# A minibinder interface on a DUF3892 domain-containing protein

The target was a DUF3892 domain-containing protein from Cystobacterineae.

Target sequence: MVYITHIRLSAGGTTLKHITDLYWHNPQTGESGASPRANMVDWIDRGGDARVKDQQGEVKVEVVRDQPPYLRTVANGRTTDNLLSLPRF

Starting binder sequence: SQTRDAIRTTTLDIIFTRRSIIEQLKKGKPGAKKLIKRLIKRLIRKTKKLIKLLKLLAAGAENDGDEELQAQVAAVAAEDKGDQSANPPAA

The two are predicted to dock like this:
Amino acid sequence: MVYITHIRLSAGGTTLKHITDLYWHNPQTGESGASPRANMVDWIDRGGDARVKDQQGEVKVEVVRDQPPYLRTVANGRTTDNLLSLPRF
Amino acid sequence: SQTRDAIRTTTLDIIFTRRSIIEQLKKGKPGAKKLIKRLIKRLIRKTKKLIKLLKLLAAGAENDGDEELQAQVAAVAAEDKGDQSANPPAA
């Protein structure tokens, strides 16, 4: 399980589809790193658990099957702004 | 630029590695000493990596106009690529 802490967007990009890289932290191992979106999508597809954490709780990161696939956060069956609200790197 | 992206990523690697060391020291669990030693080694490697990247930036590797400098940036950025199966793969 990893927490997404930072996102990188393509130049001029403002939407979830423009996220190119994600920085993550594993609280169990103390490990962290940056991954391209495609690698994060593939890892989640293989059973990886990615979340975004704030002061009020955690939301799960899910894959949206578009072309190319991208990532969103979902709470109560609805897309949320947790990813786009993260600091950039 | 590729150089600035590598600097930002390596800076976060250092920040989170230091946070992980501090958290493991606070927990004091058995076996934490091995993890802390591994994290300290990682911190040293990432610090050396950051110094290399900053020297390349100072040498003018901010843009893609110098193929030799950009190749040196790519080589430094490729150091310490992730090898953990429990985590998302690095580039």

All structures and binding outcomes here were computational predictions, and none was measured.

## The tail and helix 2 near target E31

Incorporating Q84A was predicted to boost affinity. Q84, in the binder's C-terminal tail, had hydrogen-bonded to target E31, whereas alanine only grazed that residue. A lost hydrogen bond did not explain the gain, although an exposed bond from a flexible side chain is often worth little because water competes for both partners. This candidate became the parent sequence, the design on which further substitutions were made.

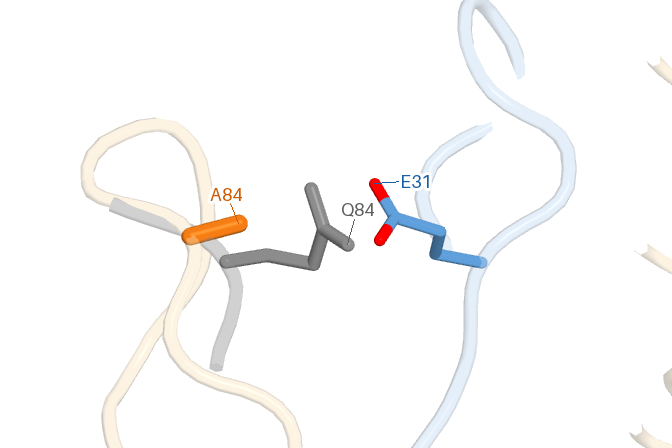
Q84A beside target E31, with the old side chain in gray, the new one in orange and target residues in blue. Only one of the repeated predictions is pictured each time, with dashes for its possible hydrogen bonds; the description keeps to bonds found in a majority of the models.

Were the binder to take on R38P, the expected result would be a large loss of binding. R38 sat in helix 2, just brushing target T29 and E31, and the proline candidate could not be placed reliably on the target. With so little direct contact to lose, the likelier cause was damage to the helix, since proline lacks the amide hydrogen that helical bonding needs. R38 was kept.

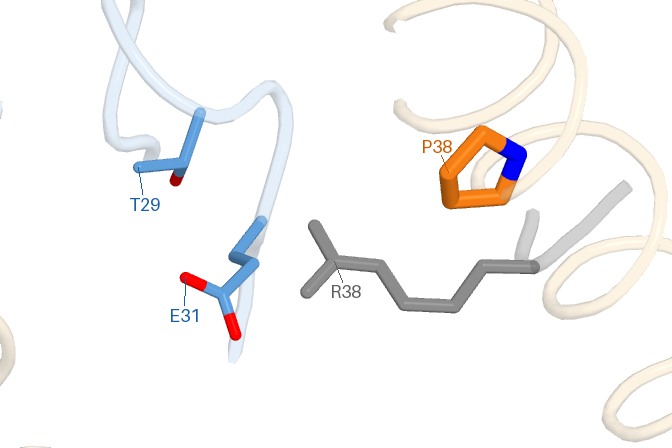
R38P with target T29 and E31.

## Helix 1 and the target's strands

Introducing D13E and R42M together lowered predicted affinity. In helix 1, E13 still lay against target Y23 and bonded to it through the binder's backbone, but the side-chain hydrogen bond of D13 was gone. In helix 2, M42 rested on target E31 in place of the arginine's bond to the backbone of target S32. Binder L39 gained contact with target G30, while hydrogen bonds disappeared from binder D5 and T9 to target R8 and from binder L12 to target Y23. The thinner polar network probably mattered, but neither substitution could be blamed alone, and both were dropped.

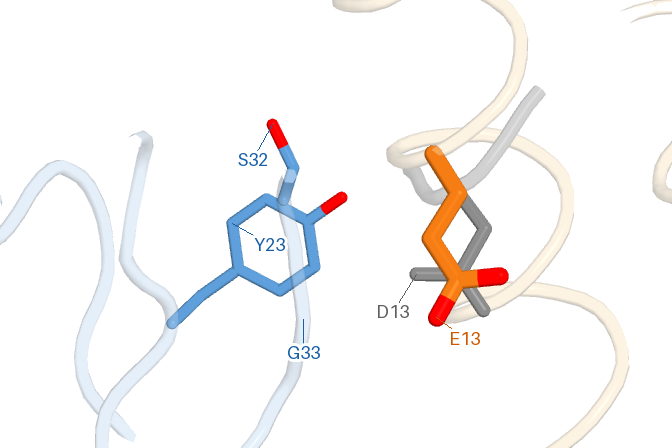
D13E with target Y23, S32 and G33.

The prediction for F16H classed it as affinity-reducing. From helix 1, F16 had covered target T5, H6, Y23, H25 and S32, a broad patch on the strands. Histidine held no consistent contact with the target, and binder D5 and T9 also lost contacts with target R8. The smaller, more polar ring seemed a poor means of covering this patch, and it was not adopted.

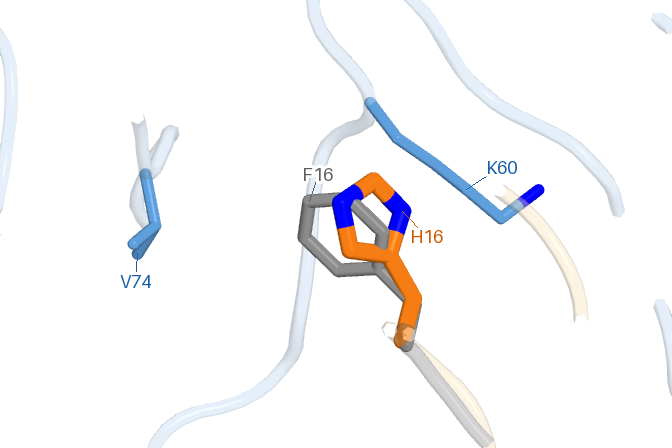
F16H with target K60 and V74, the old binder overlaid on the new pose.

The L12V candidate registered as a predicted regression from the parent sequence. L12, a helical turn from F16, had nestled against target H6, Y23 and F89, with its backbone bonded to Y23. Valine gave no dependable binding arrangement, so its contacts could not be read. Being shorter and less suited to a helix, it may have failed to span those side chains. Leucine stayed.

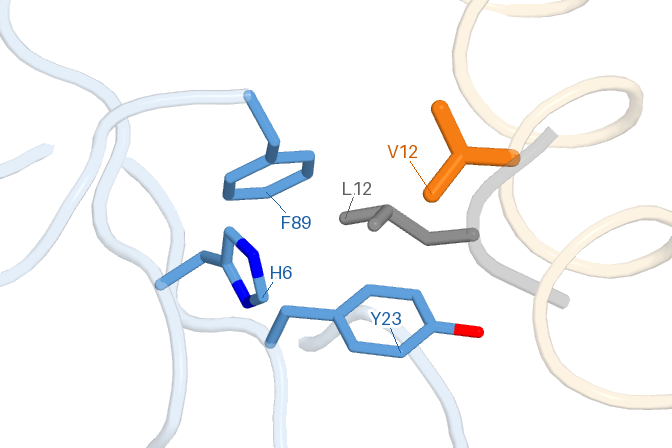
L12V with target H6, Y23 and F89.

Modelling of D13R indicated impaired binding to the target. Aspartate had hydrogen-bonded to target Y23 through both side chain and backbone, whereas arginine left the binder's position uncertain. A short carboxylate is a good acceptor for a tyrosine hydroxyl, a role that a long, positive side chain presumably could not fill. The substitution was discarded.

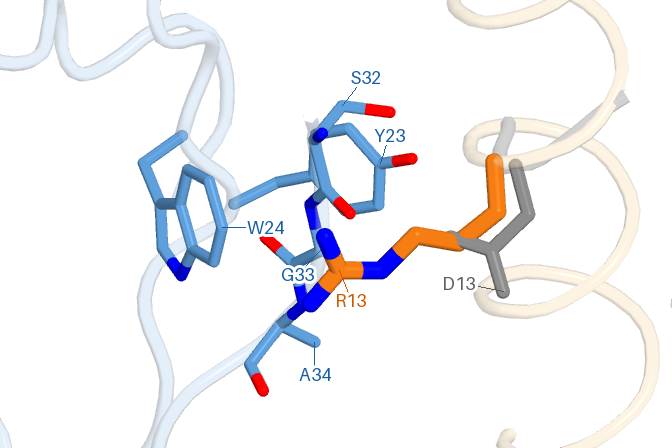
D13R overlaid on the earlier design's pose, with target Y23, W24, S32, G33 and A34.

Incorporating D5R and R8D, a charge swap near the start of helix 1, was predicted to reduce affinity. Binder D5 had formed a salt bridge with target R8, and the binder's own R8 had leaned on target F89. No trustworthy complex emerged after the swap. Replacing the salt bridge with two positive charges was a plausible cause, though the effects of the two substitutions were not separated. Neither was retained.

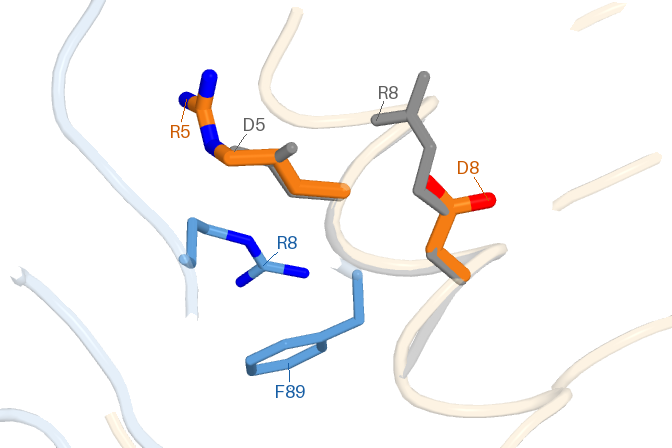
Binder D5R and R8D overlaid on the earlier design's pose, with target R8 and F89.

Were the binder to take on R8E alone, the computed result would be a loss of binding. A negative charge near target R8 might have looked attractive, yet this candidate found no well-defined position. The long arginine side chain may have been more useful lying against the ring of target F89, or it may have steadied its own helix by pairing with binder D5. Arginine remained.

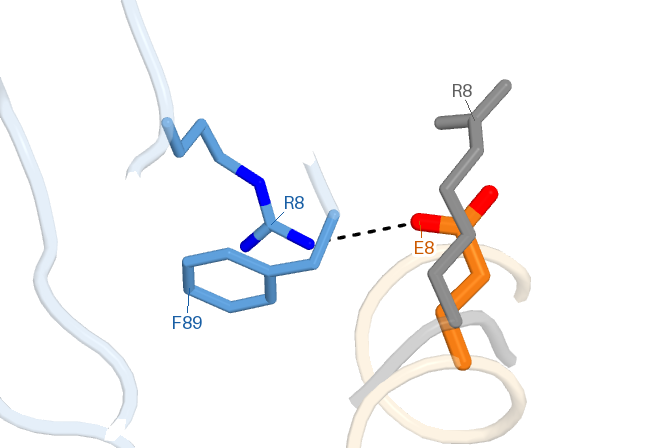
Binder R8E with target R8 and F89.

Introducing S20R into the binder lowered its modelled affinity. S20, further along helix 1, had sat close against target G30 and hydrogen-bonded to its backbone. With arginine, the complex could not be predicted with confidence. Glycine lets a partner approach the main chain closely, so the site probably suited a small hydroxyl and had little room for a bulky group. Serine was kept.

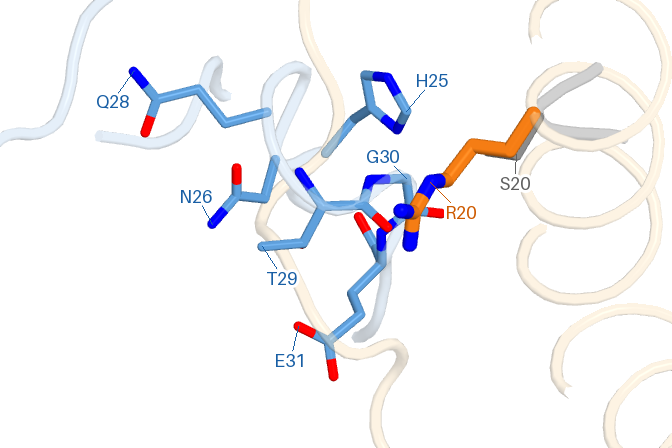
S20R overlaid on the earlier design's pose, with target H25, N26 and Q28 to E31.

F16M was classed as strongly affinity-reducing in the prediction. Where phenylalanine had covered the patch around target H6, Y23 and H25, methionine yielded no reliable placement of the binder. Hydrophobicity alone therefore appeared insufficient, perhaps because a flexible chain lacks the broad, rigid face of a ring. The parent sequence was unchanged.

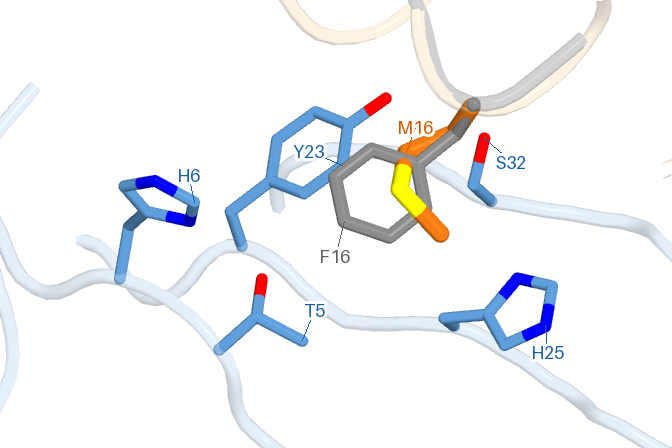
F16M overlaid on the earlier design's pose, with target T5, H6, Y23, H25 and S32.

The F16I candidate came out as a computed step down from the parent sequence. Isoleucine kept contact with target H25 but no longer packed against T5, H6, Y23 or S32. Binder D5 also lost its salt bridge and backbone bond to target R8, and binder L12 its backbone bond to target Y23. This suggested that a poor fit at position 16 could loosen much of helix 1, and the substitution was set aside.

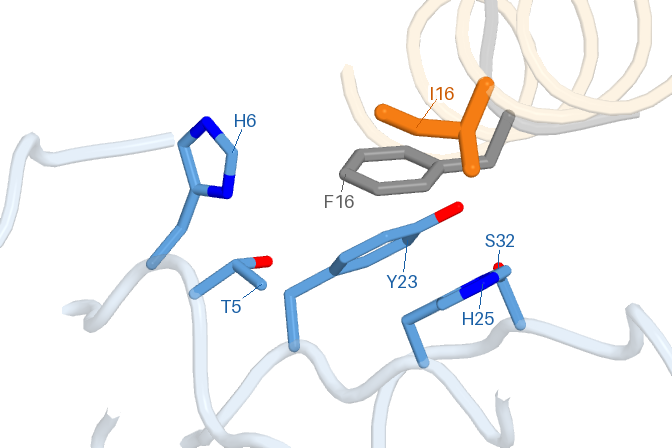
F16I with target T5, H6, Y23, H25 and S32.

Modelling of T9I together with F16Y indicated improved binding. At binder position 9, a hydrogen bond to target R8 gave way to nonpolar contact with target A34 and F89. Y16 preserved the packing against target T5, H6, Y23 and H25, though not S32. Elsewhere, binder L39 reached target G30, while binder D5 and D13 lost part of their contact with target R8 and Y23, respectively. Added hydrophobic burial alongside a conserved aromatic ring could account for the gain, but neither substitution was tested alone. Both entered the parent sequence.

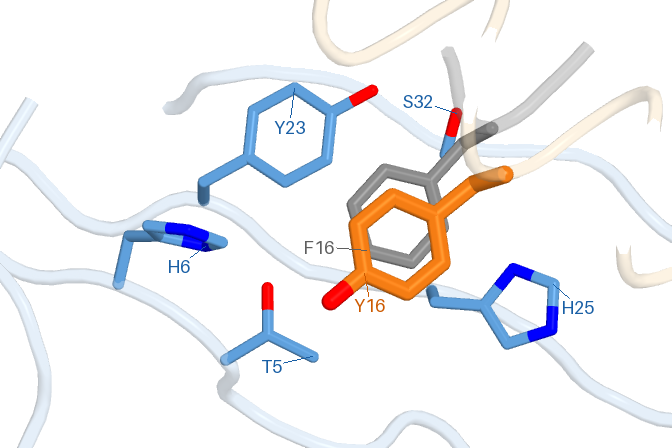
F16Y with target T5, H6, Y23, H25 and S32.

Incorporating D13M and Y16I was predicted to reduce affinity sharply. The pair removed both the carboxylate that bonded to target Y23 and the ring that covered Y23 and its neighbours, and no convincing complex remained. Isoleucine had already fared poorly at position 16, so disturbing two adjacent contacts may have compounded the harm, though their shares were unknown. Both substitutions were rejected.

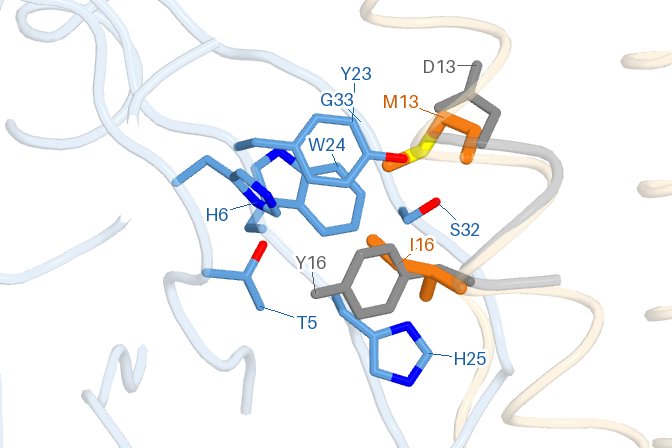
Y16I and D13M overlaid on the earlier design's pose, with target residues including T5, H6, Y23 and H25.

## The tail around target W24 and E31

Were the binder to take on A90Y, binding would be expected to stay about the same. A90, near the tip of the tail, had offered only a backbone hydrogen bond to target N39. Tyrosine kept it, lay against target W24 and G33, and bonded to the backbone of target S32. Binder R42 and A91 gained hydrogen bonds to target S32 and A34, respectively, while binder S20 lost its packing against target G30. The contacts did not explain why these additions brought no clear benefit. A90Y was not carried forward.

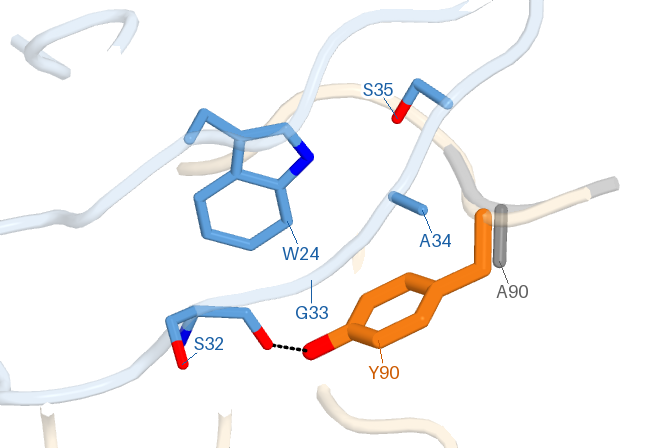
A90Y with target W24 and S32 to S35.

Introducing A84P left predicted affinity essentially unchanged. Alanine had only skimmed target E31, and proline made no lasting contact. A loop position so loosely involved could apparently tolerate a constrained backbone without profiting from it. The parent sequence kept A84.

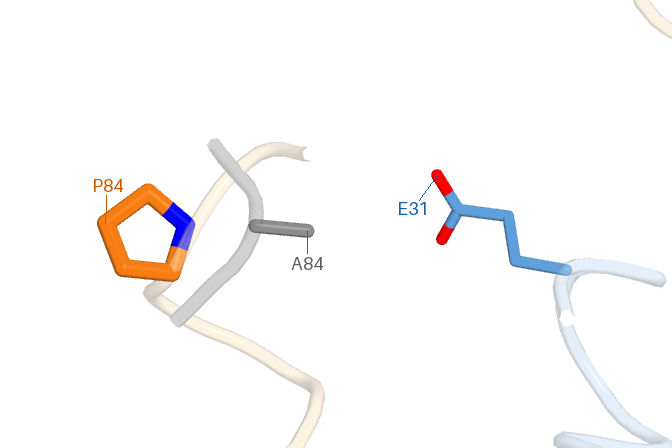
A84P with target E31.

The prediction marked A90Q as strongly affinity-enhancing. Glutamine settled against target W24, the backbone bond to target N39 was no longer present, and binder R42 gained a hydrogen bond to target S32. Tyrosine had also brought both of these gains without a clear benefit, so they could not by themselves explain the large improvement. The slimmer, more flexible glutamine may have let the tail sit with less strain. A90Q joined the parent sequence.

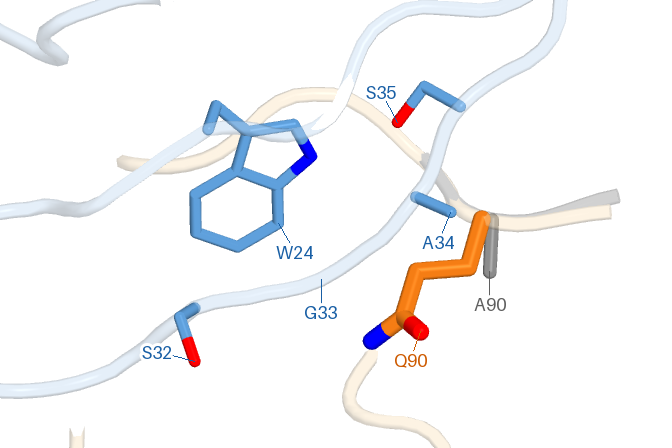
A90Q with target W24 and S32 to S35.

## Both helices, from the strands to the loop at target T29

The Q24H candidate registered no clear predicted change from the parent sequence. Binder Q24, late in helix 1, had glancing contact with target P27, and histidine was similarly peripheral to target P27 and Q28. The position seemed too far out on the rim for this exchange to matter. Glutamine stayed.

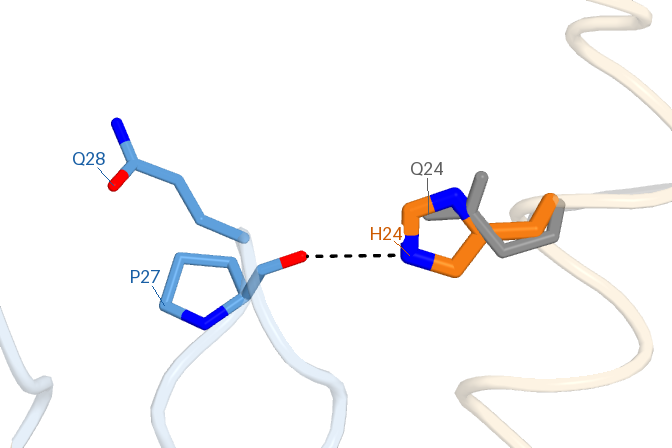
Q24H with target P27 and Q28.

Modelling of Y16A with R38N indicated severely impaired binding. Alanine scarcely reached target Y23 and S32, leaving the tyrosine's patch largely uncovered. Binder R38 by then hydrogen-bonded to the backbone of target T29, whereas asparagine held no stable contact. Binder L12 also came away from target H6. Earlier results at position 16 made the missing ring a likely contributor, but the shortened side chain at 38 may have added to the loss. Neither substitution was kept.

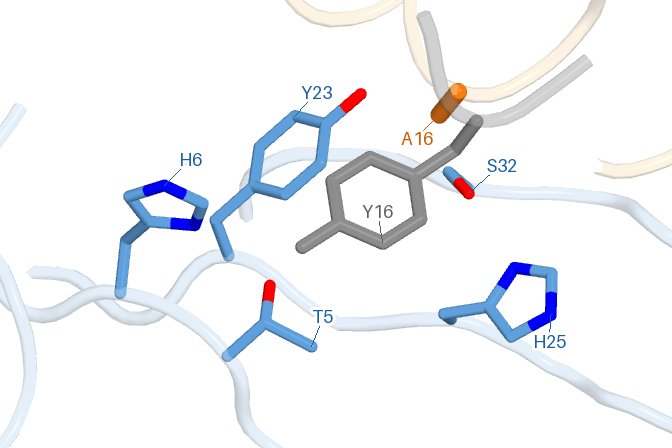
Y16A with target T5, H6, Y23, H25 and S32.

Incorporating L39I was predicted to leave affinity about where it was. L39 in helix 2 had rested on target G30, while isoleucine only brushed target T29 and G30. Binder R42 exchanged its hydrogen bonds with target S32 for packing against target E31, and binder L12 lost contact with target H6. The neutral result suggested that these losses were minor or offset. Leucine was retained.

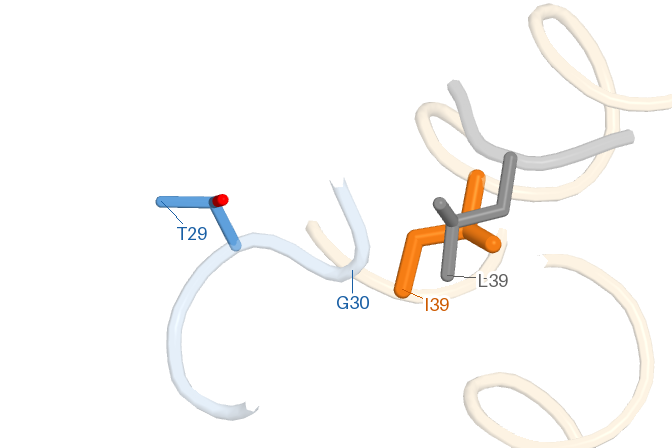
L39I with target T29 and G30.

## The whole interface

The best design carried T9I, F16Y, Q84A and A90Q. It was predicted to bind far better than the starting binder, and its interface was modelled with confidence.

Final binder sequence: SQTRDAIRITTLDIIYTRRSIIEQLKKGKPGAKKLIKRLIKRLIRKTKKLIKLLKLLAAGAENDGDEELQAQVAAVAAEDKGDASANPPQA

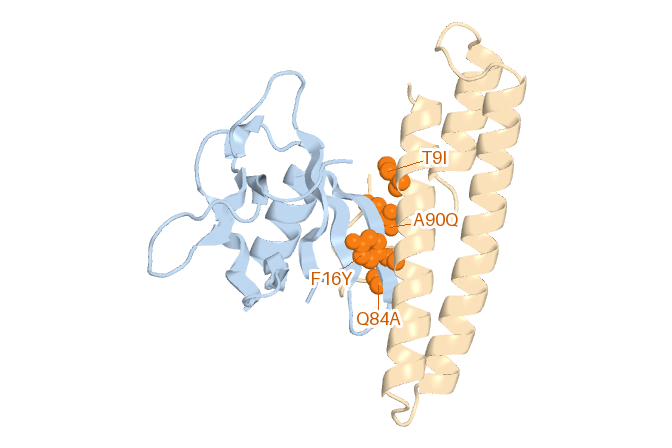
The final complex, with the target in pale blue, the binder in pale orange and side chains that differ from the start as orange spheres.

The predictions favored a helix 1 that laid a large aromatic ring at position 16, tyrosine or phenylalanine, across target T5, H6, Y23 and H25. Around it they preferred leucine at 12, a short acidic side chain at 13 for target Y23, and a small polar one at 20 against target G30. Near the start of the helix, the best design paired an acidic D5 with target R8 and set the binder's R8 and nonpolar I9 against target F89. Helix 2 added arginines at 38 and 42, long enough to reach the backbone of target T29 and S32.

In the tail, the predictions favored alanine over glutamine at 84, with proline about equal to alanine, and glutamine at 90 against target W24. Binder N87, P88 and P89 covered the surface around target W24 and W43, although they were never varied. The changes to avoid were proline at 38 within helix 2, histidine or a non-aromatic residue at 16, valine at 12, arginine at 13 or 20, and charge reversals near the start of helix 1.